User: A leucine juts from a helix of DNA polymerase IV from Alteromonadales, and two phenylalanines of an antibody Fv are modelled against it. I have questions about replacements in that Fv, starting from these sequences.

Target: MLLIKLDHYRNELLLNIGESEAYKELYVDSPELADELQPQYDNAKDNNTRILGKIRAIEGLLKQHEVLKQM

Starting Fv: VH: QVQLQESGPGLVKPSETLSLTCTVSGGSISDGFWSWVRQPPGKGLEWIGYILLAELTTYNPSLKSRLTISVDMSKSQFSLTLSSATAADTAVYYCARLAFKGKVPVVKYWGQGTLVTVSS VL: DIVMTQSPLSLPVTPGEPASISCRSSQSRPPNNGNPFLAWYLQKPGQSPQLLIYLVSKRLSGVPDRFSGSGSGTDFTLKISRVEAEDVGVYYCMQLHNSLITFGQGTRLEIK

Folding the sequences together gives this model.
């Protein structure tokens, strides 16, 4: 069901944002690790964008289903 | 370092729209995890909703049909509207920033709160 | 919908004595990561709430060690080993579950 998938991806996004914030904290604490931390942070941000794309797609389908039901 | 300040009318007439704005300083509005929480006089805290990545809203189901939370990046503000106000919406309204501690979102920064009274 | 039930709702204590506040969640199944998203807040008179404890038992930096949190499943406890006058206020538990935030109804701690 689309609503179950939407809830799953919203929760996954919260957790992945928590990971990206953890990399930012590590950089503030240890700036000398910047070269090691930047790829990890970039990958976590890319994952956020991918998960957001999935959420947008599911929300779009849910809007279409609501419009069709009202016709 | 993050500072939050609520603003908006303190008095709202029944059936009209309650509107509040939170001005954020000391941080990026687009990266934040922003929330509204309210507290009726003499009662407990009630979570209203939050907005994530300036776009993804999650609302308390009891308020969802009347509720909008949005971000204005140019003003570094996020806003709350609650349509069809009733006396039950009288409360102190807090804007807040969520933060992640050990992968768990918690309410870390709170505004000072602003009382909104819904009355004729 | 999850209901967070606190007890007692009112807790008068003598300074220097311990206090214990209970929080019960109506939902027994945590998210797939297995860790309950439970936090404790204190709202001192005339102030905004402030975070004390996150992840059931983790004290926020600057919170005195007389505060401790414990629990699992649906039952959680905040303890204050020796209550001080500055501890007066309303204590709230909070859970995040399925992306929704729910607060307990609050426990008012007062000095006798």
């Amino acid at each position: 069901m689309l609503l179950i998938k939407l809830d799953h991806y919203r929760n996954e996004l919260l957790l992945n944002i928590g990971e990206s914030e953890a990399y930012k904290e590590l950089y503030v604490d240890s700036p000398e690790l910047a070269d090691e931390l930047q790829p990890q942070y970039d990958n976590a941000k890319d994952n956020n964008t991918r998960i957001l794309g999935k959420i947008r797609a599911i929300e779009g389908l849910l809007k279409q289903h609501e419009v069709l039901k009202q016709m | 370092q993050v500072q939050l300040q609520e603003s908006g009318p303190g008095l709202v007439k029944p059936s009209e729209t309650l509107s509040l704005t939170c001005t954020v300083s000391g941080g990026s509005i687009s990266d934040g995890f922003w929330s509204w929480v309210r507290q009726p006089p003499g009662k407990g805290l009630e979570w209203i909703g939050y907005i994530l990545l300036a776009e993804l809203t999650t609302y308390n189901p009891s308020l969802k049909s009347r509720l909008t939370i949005s971000v204005d990046m140019s003003k570094s503000q996020f806003s709350l509207t609650l349509s069809s106000a009733t006396a039950a919406d009288t409360a102190v309204y807090y804007c807040a920033r969520l933060a992640f501690k050990g992968k768990v979102p918690v309410v870390k920064y709170w505004g000072q709160g602003t009382l909104v009274t819904v009355s004729s | 919908d999850i209901v967070m039930t606190q007890s007692p709702l009112s807790l008068p204590v003598t300074p220097g004595e311990p206090a214990s506040i209970s929080c019960r969640s109506s939902q027994s199944r945590p998210p797939n990561n297995g860790n309950p998203f439970l936090a404790w807040y204190l709202q001192k008179p005339g102030q905004s709430p402030q975070l004390l404890i996150y992840l059931v038992s983790k004290r926020l930096s600057g919170v005195p060690d007389r505060f401790s949190g414990s629990g699992s499943g649906t039952d959680f406890t905040l303890k204050i080993s020796r209550v001080e006058a500055e501890d007066v206020g309303v204590y709230y538990c909070m859970q995040l579950h399925n992306s929704l935030i729910t607060f307990g109804q609050g426990t008012r701690l007062e000095i006798k």

Reply: That leucine is target Leu14, in a helical site of greasy side chains bordered by charges. All structures and binding outcomes here come from computation, not measurement. Numbering runs sequentially along each chain, and each step is compared with the running best, initially the starting Fv.

User: The first step takes heavy leucine 52 to phenylalanine, heavy phenylalanine 100 to serine and light asparagine 33 to leucine. Heavy Leu52 rests on target Ile17, Phe100 covers target Leu14, Ile17 and Gly18, and Asn33 grazes target Leu15. Is binding increased, decreased or unchanged?

Reply: Decreased, by prediction, with no reliable bound structure. Serine may leave the greasy patch uncovered, though any of the three could be responsible.

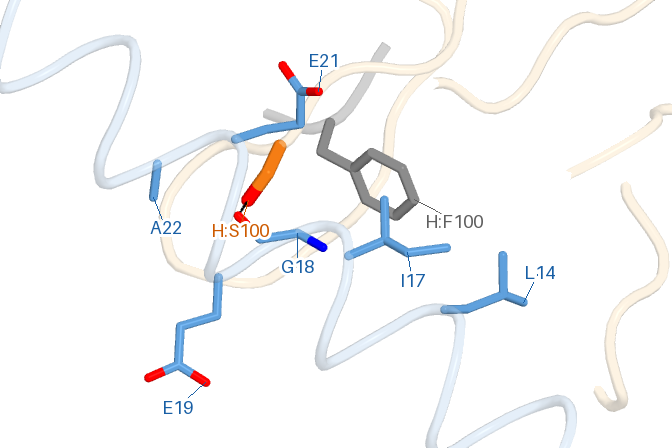
Heavy phenylalanine 100 to serine near target Leu14, Ile17 and Gly18, with the old side chain gray, the new one orange and target residues blue. Only one of the repeated predictions is pictured each time, with dashes for its possible hydrogen bonds; the discussion ignores those that don't recur across predictions.

User: Heavy Leu53 lies against target Leu13 and Ile17. After leucine 53 to asparagine, does the Fv bind more or less avidly?

Reply: Apparently neither; predicted binding looks unchanged, so the running best stays. Asparagine only brushes Ile17, and heavy Leu56 leaves target Leu52, but heavy Lys103 gains target Gly18 and Glu19, perhaps compensating.

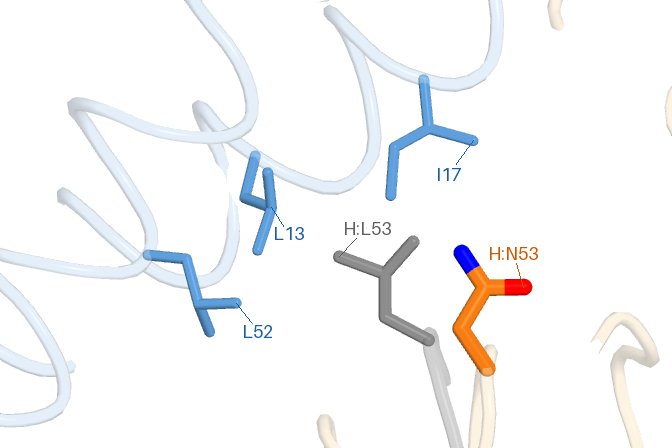
Heavy leucine 53 to asparagine beside target Leu13, Ile17 and Leu52.

User: Rate heavy glutamate 55 to isoleucine, heavy leucine 56 to tyrosine, light phenylalanine 37 to serine and light serine 99 to lysine. Glu55 forms a salt bridge with target Arg56, and Leu56 meets target Leu52 and Ile55. Phe37 skims target Leu15, and Ser99 skims target Arg10, Asn11 and Leu14.

Reply: Harmful, most likely; the model cannot place the Fv with confidence. Isoleucine cannot form the salt bridge, and lysine near Arg10 may add repulsion.

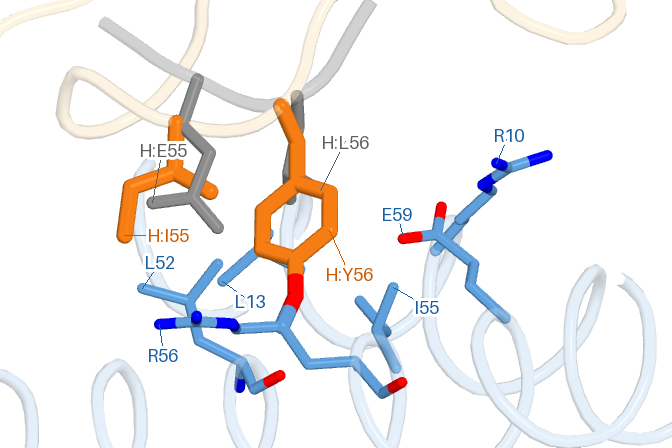
Heavy leucine 56 to tyrosine and glutamate 55 to isoleucine near target Leu52, Ile55 and Arg56.

User: Light Pro30 has no lasting target contact. With proline 30 to glutamine, would binding get stronger?

Reply: No, it is predicted to stay about the same, and proline remains. Glutamine makes no lasting contact either, which probably explains this. Elsewhere, light Ser99 gains a backbone hydrogen bond to target Asn11 and heavy Lys103 meets target Glu19, while heavy Leu53 leaves target Leu13.

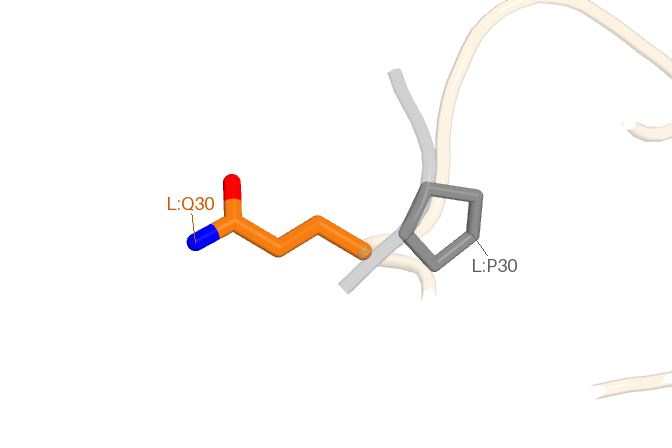
Light proline 30 to glutamine, with no target residue close enough to draw.

User: Take heavy glutamate 55 to aspartate, leucine 56 to glutamate and phenylalanine 100 to leucine. The originals hold target Arg56, the target Leu52 and Ile55 pair, and the Leu14 patch, respectively. Which direction does binding move?

Reply: Downward in the prediction, and no dependable complex emerges. A charge against two hydrophobic side chains may be costly, as may a smaller cover over Leu14.

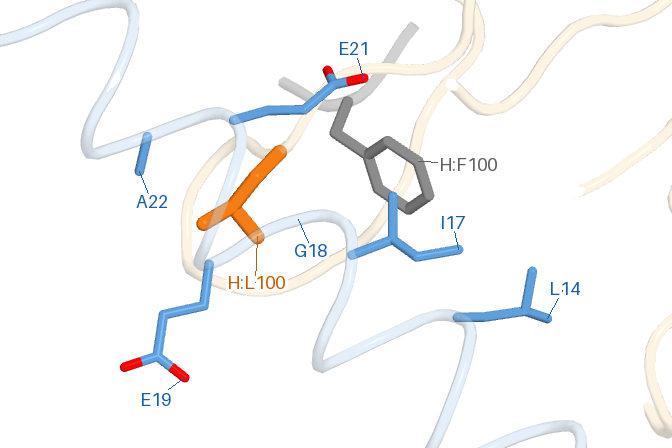
Heavy phenylalanine 100 to leucine near target Leu14, Ile17 and Gly18.

User: Classify heavy glutamate 55 to lysine, leucine 56 to tryptophan and threonine 57 to proline. The first two touch target Arg56, Leu52 and Ile55, while Thr57's backbone hydrogen-bonds to target Arg10.

Reply: Predicted binding decreases, and the Fv's placement is uncertain. Lysine could repel Arg56, tryptophan could crowd the interface, and proline could distort the loop.

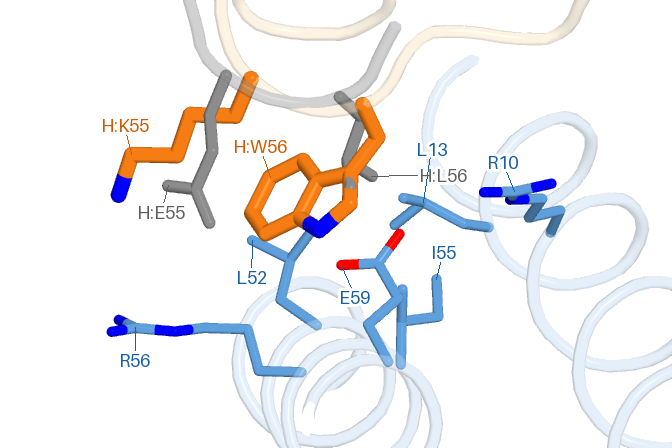
Heavy leucine 56 to tryptophan and glutamate 55 to lysine near target Leu52, Ile55 and Arg56.

User: Heavy Asp31 has no consistent target partner. Is binding tighter or looser after aspartate 31 to glutamate?

Reply: Neither, the model suggests, so aspartate stays. The longer acid forms salt bridges with target Lys24 and Lys45, while heavy Leu56 trades target Leu52 for Arg10. Exposed charge pairs may gain little because water already solvates them well.

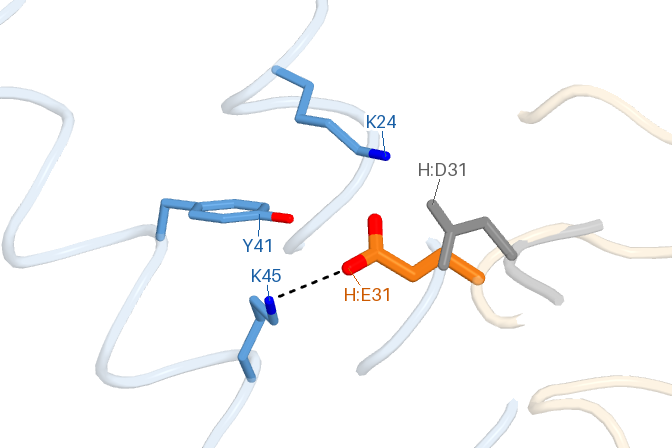
Heavy aspartate 31 to glutamate near target Lys24, Tyr41 and Lys45.

User: How would you rate heavy phenylalanine 33 to leucine, glutamate 55 to arginine and leucine 56 to lysine, plus light phenylalanine 37 to isoleucine? Phe33 sits on target Leu14, the next two contact target Arg56, Leu52 and Ile55, and Phe37 grazes target Leu15.

Reply: Probably harmful, with no trustworthy pose predicted. Two new positive charges near target Arg56 and Arg10 are plausible culprits, though neither is isolated.

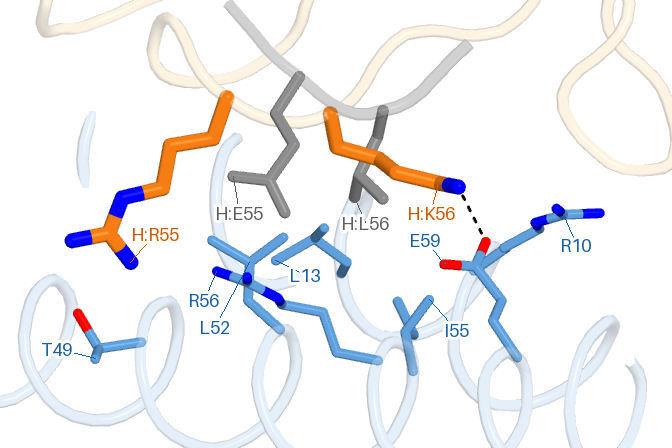
Heavy leucine 56 to lysine and glutamate 55 to arginine near target Arg10, Leu52, Ile55 and Arg56.

User: If the Fv carried only heavy phenylalanine 33 to valine, replacing that ring on target Leu14, would binding strengthen?

Reply: Yes, it is predicted to get far stronger, and this becomes the running best. Valine touches both target Leu14 and Ile17. Heavy Tyr50 now reaches Leu14, heavy Leu56 meets target Arg10, and heavy Arg97 forms a salt bridge with target Glu21. The ring may have been holding the surfaces apart, whereas a compact side chain lets its neighbours close in.

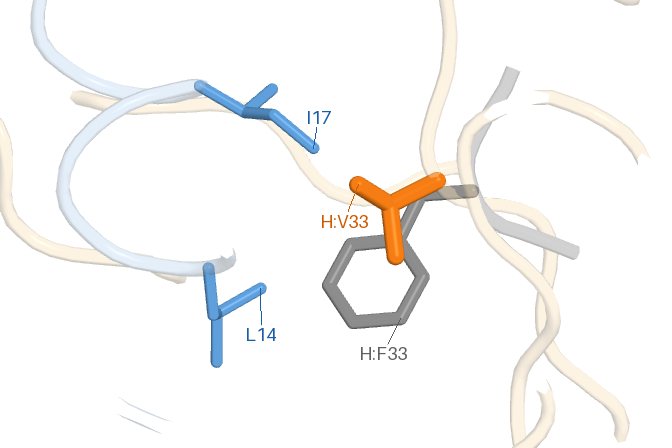
Heavy phenylalanine 33 to valine beside target Leu14 and Ile17.

User: Where does binding go with heavy aspartate 31 to glycine, heavy leucine 52 to phenylalanine, light phenylalanine 37 to tryptophan and light leucine 96 to arginine? Asp31 now grazes target Glu21 and Lys45, and heavy Leu52 contacts target Leu13, Leu14 and Ile17. Phe37 rests on target Leu15, and Leu96 on Leu14.

Reply: Sharply downward, by prediction, without a credible bound structure. Larger rings may overfill a close fit, and arginine would bring a charge against Leu14.

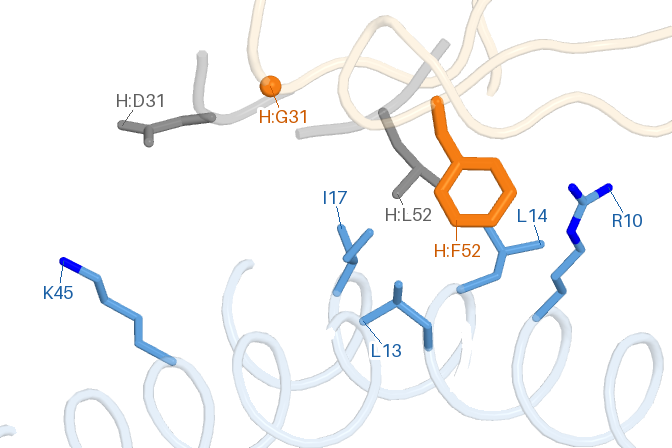
Heavy leucine 52 to phenylalanine and aspartate 31 to glycine near target Leu13, Leu14, Ile17 and Lys45.

User: Classify heavy aspartate 31 to asparagine, glutamate 55 to asparagine, arginine 97 to serine and phenylalanine 100 to methionine. Asp31 skims target Glu21 and Lys45, and Glu55 holds target Leu52 and Arg56. Arg97 pairs with Glu21 near target Lys24, and Phe100 spans target Leu14, Ile17, Gly18 and Glu21.

Reply: Greatly decreased, the model says, and it settles on no pose. Removing two salt bridges and a broad ring together probably costs too much.

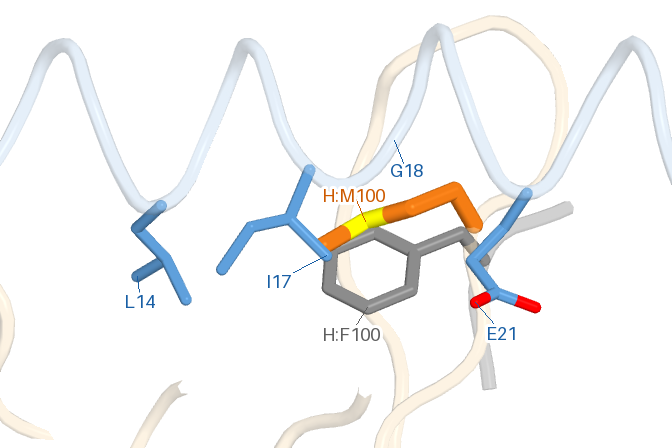
Heavy phenylalanine 100 to methionine near target Leu14, Ile17, Gly18 and Glu21.

User: Is binding more or less avid after heavy phenylalanine 100 to tyrosine, light proline 30 to glutamine and light serine 99 to asparagine? Phe100 covers that same patch, Pro30 lacks a steady partner, and Ser99 hydrogen-bonds to target Asn11's backbone.

Reply: More avid, it seems from the prediction, and all three join the running best. Tyr100 keeps the packing and adds a hydrogen bond to target Leu14's backbone. Asn99 keeps its bond and leans on target Arg10 and Asn11, Gln30 stays uninvolved, and heavy Asp31 pairs with target Lys45. The tyrosine hydroxyl is an attractive explanation, but it never appears alone.

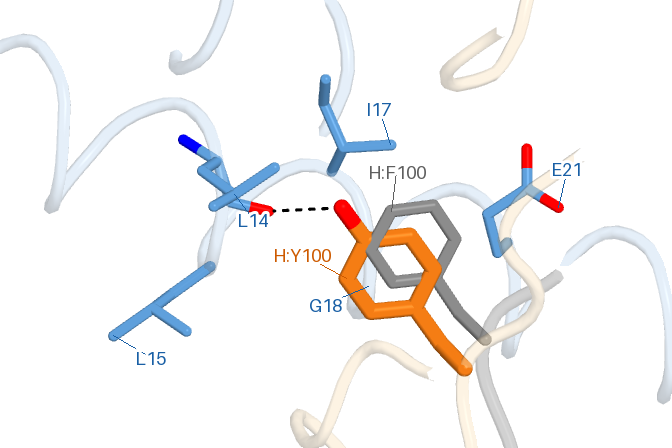
Heavy phenylalanine 100 to tyrosine near target Leu14, Ile17, Gly18 and Glu21.

User: Rate heavy glutamate 55 to methionine, threonine 57 to tyrosine and arginine 97 to asparagine, with light leucine 96 to phenylalanine. Glu55 holds target Leu52 and Arg56; the others engage target Arg10, Glu21 and Leu14, respectively.

Reply: Very harmful, most likely, with no convincing complex modelled. Again the partners of Arg56 and Glu21 both lose their charge, and the added rings may not fit.

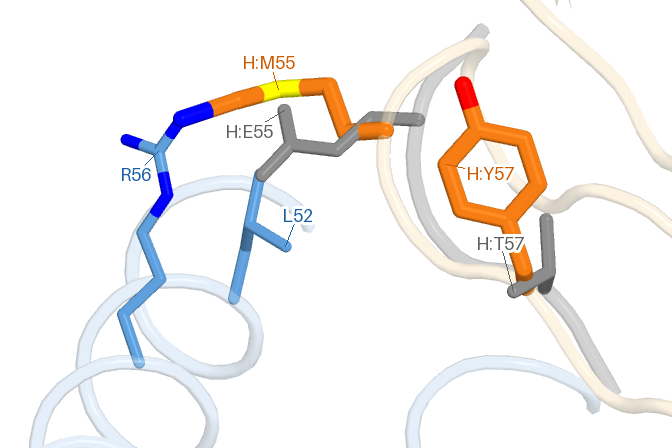
Heavy glutamate 55 to methionine and threonine 57 to tyrosine near target Leu52 and Arg56.

User: Would heavy glutamate 55 to aspartate, leucine 98 to phenylalanine and tyrosine 100 to isoleucine strengthen binding? Glu55 contacts target Leu52 and Arg56, Leu98 brushes target Leu14, and Tyr100 covers the Leu14 patch and bonds to its backbone.

Reply: No, it is expected to weaken greatly instead. Asp55 keeps the salt bridge and Phe98 presses on Leu14, but Ile100 touches only target Gly18, and heavy Asp31 loses target Lys45. Losing the tyrosine's coverage and hydrogen bond is the likeliest cause.

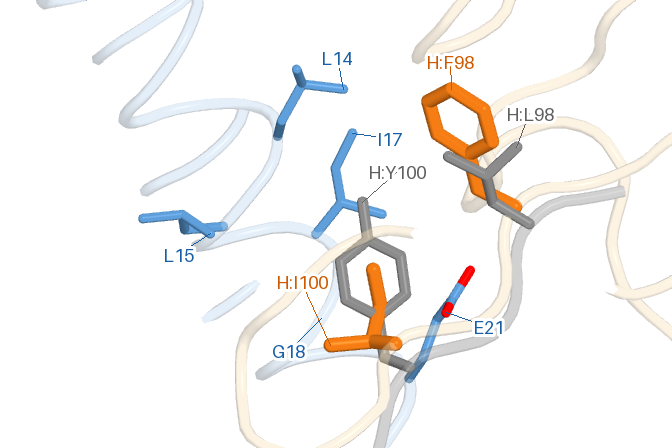
Heavy tyrosine 100 to isoleucine and leucine 98 to phenylalanine near target Leu14, Ile17 and Gly18.

User: Heavy Leu53 now contacts target Leu13, Ile17 and Leu52. Which way does leucine 53 to asparagine move binding here?

Reply: Downward, by prediction. Asparagine merely grazes target Ile17 and Asn48. The same replacement looks neutral in the starting Fv, but here it gives up a broader hydrophobic contact and nothing new appears to compensate.

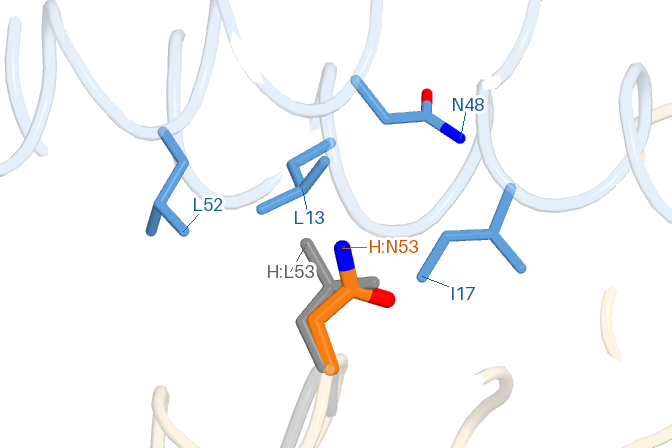
Heavy leucine 53 to asparagine near target Leu13, Ile17, Asn48 and Leu52.

User: Classify heavy aspartate 31 to glutamate, leucine 56 to alanine and threonine 58 to valine, with light asparagine 99 to serine. Asp31 pairs with target Lys24 and Lys45, Leu56 touches target Arg10 and Ile55, and Thr58 hydrogen-bonds to Arg10. Asn99 contacts Arg10 and bonds to target Asn11.

Reply: Predicted binding increases, and all four are carried forward. Glu31 keeps Lys24, Ala56 keeps Ile55, Val58 lies against Arg10, and Ser99 still packs against and bonds to Asn11. Heavy Glu55 packs closer to target Arg56, and heavy Arg97 is no longer near Lys24, though heavy Lys64 approaches the like-charged Arg10. Less bulk around Arg10 may help, but the contacts do not clearly explain the gain.

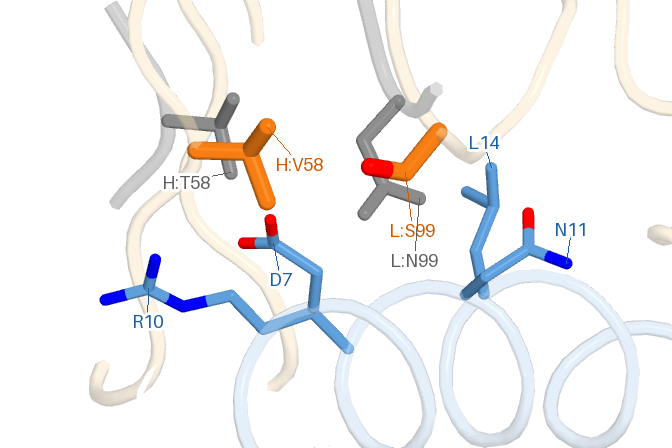
Light asparagine 99 to serine and heavy threonine 58 to valine near target Arg10, Asn11 and Leu14.

User: Is binding tighter or looser after heavy valine 58 to glutamate, arginine 97 to tyrosine and proline 105 to phenylalanine, plus light asparagine 98 to alanine? Val58 touches target Arg10, Arg97 pairs with target Glu21, Pro105 rests on target Leu14 and Leu15, and Asn98 skims target Asn11.

Reply: Much looser, the prediction suggests. Glu58 pairs with Arg10 but sits near target Asp7, Tyr97 offers Glu21 only a hydrogen bond, and Ala98 still skims Asn11. Phe105 takes over target Leu14, Ile17 and Gly18, while heavy Tyr100 loses Leu14, Ile17 and its backbone bond. The new ring seems to displace the tyrosine.

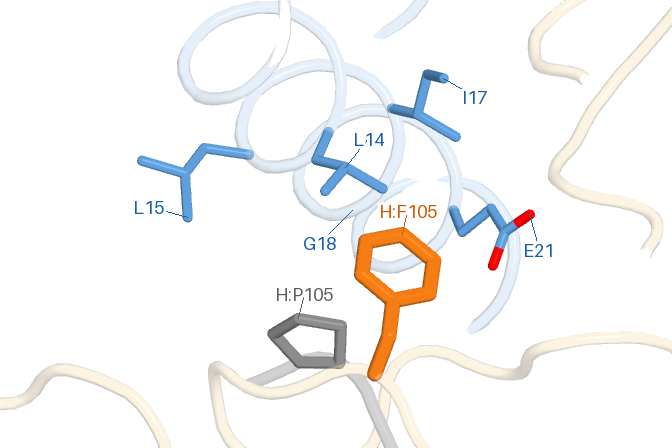
Heavy proline 105 to phenylalanine near target Leu14, Leu15, Ile17 and Gly18.

User: Rate heavy tyrosine 50 to histidine, glutamate 55 to valine and proline 105 to aspartate. Tyr50 touches target Leu14, Glu55 holds target Leu52 and Arg56, and Pro105 rests on target Leu14 and Leu15.

Reply: Very harmful, by prediction. His50 and Asp105 make no lasting contact, and Val55 keeps only target Leu52. Heavy Tyr100 loses its hydrogen bond and heavy Ala56 leaves target Ile55. Light Ser99 gains contacts with target Arg10 and Asn11, apparently too little to offset uncovering Leu14 and losing a salt bridge.

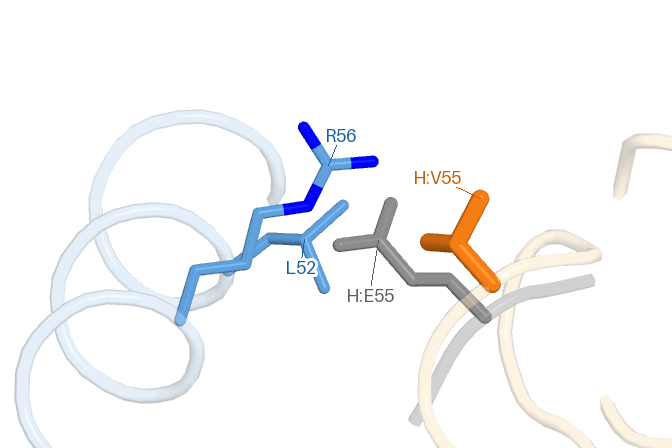
Heavy glutamate 55 to valine near target Leu52 and Arg56.

User: Which design is best overall?

Reply: The one with heavy Glu31, Val33, Ala56, Val58 and Tyr100, and light Gln30. It has a confidently modelled interface and is predicted to bind far better than the starting Fv.

Final Fv: VH: QVQLQESGPGLVKPSETLSLTCTVSGGSISEGVWSWVRQPPGKGLEWIGYILLAEATVYNPSLKSRLTISVDMSKSQFSLTLSSATAADTAVYYCARLAYKGKVPVVKYWGQGTLVTVSS VL: DIVMTQSPLSLPVTPGEPASISCRSSQSRQPNNGNPFLAWYLQKPGQSPQLLIYLVSKRLSGVPDRFSGSGSGTDFTLKISRVEAEDVGVYYCMQLHNSLITFGQGTRLEIK

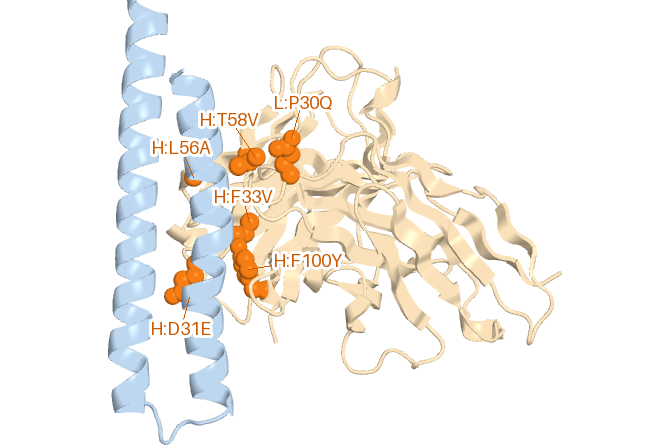
The whole final complex, with the target pale blue, the Fv pale orange and side chains that differ from the start as orange spheres.

User: What does this target want from a binder?

Reply: The predictions favor a close hydrophobic fit around target Leu13, Leu14, Leu15 and Ile17. The clearest evidence is for compact valine at heavy 33 and, in the improved interface, leucine at heavy 53. Heavy Tyr100 supplies a flat ring over target Gly18 and a hydrogen bond to Leu14's backbone. Heavy Tyr50, Leu52 and Pro105, with light Phe37 and Leu96, complete the cover.

Around the rim, they favor an acid at heavy 55 for target Arg56, arginine at heavy 97 for target Glu21, and small side chains at heavy 56 and 58, although this evidence comes from combined replacements. They argue against bulk that crowds heavy 33 or Tyr100, polar groups on the greasy patch, and added positive charge facing target Arg56. An extra exposed salt bridge alone need not improve predicted binding.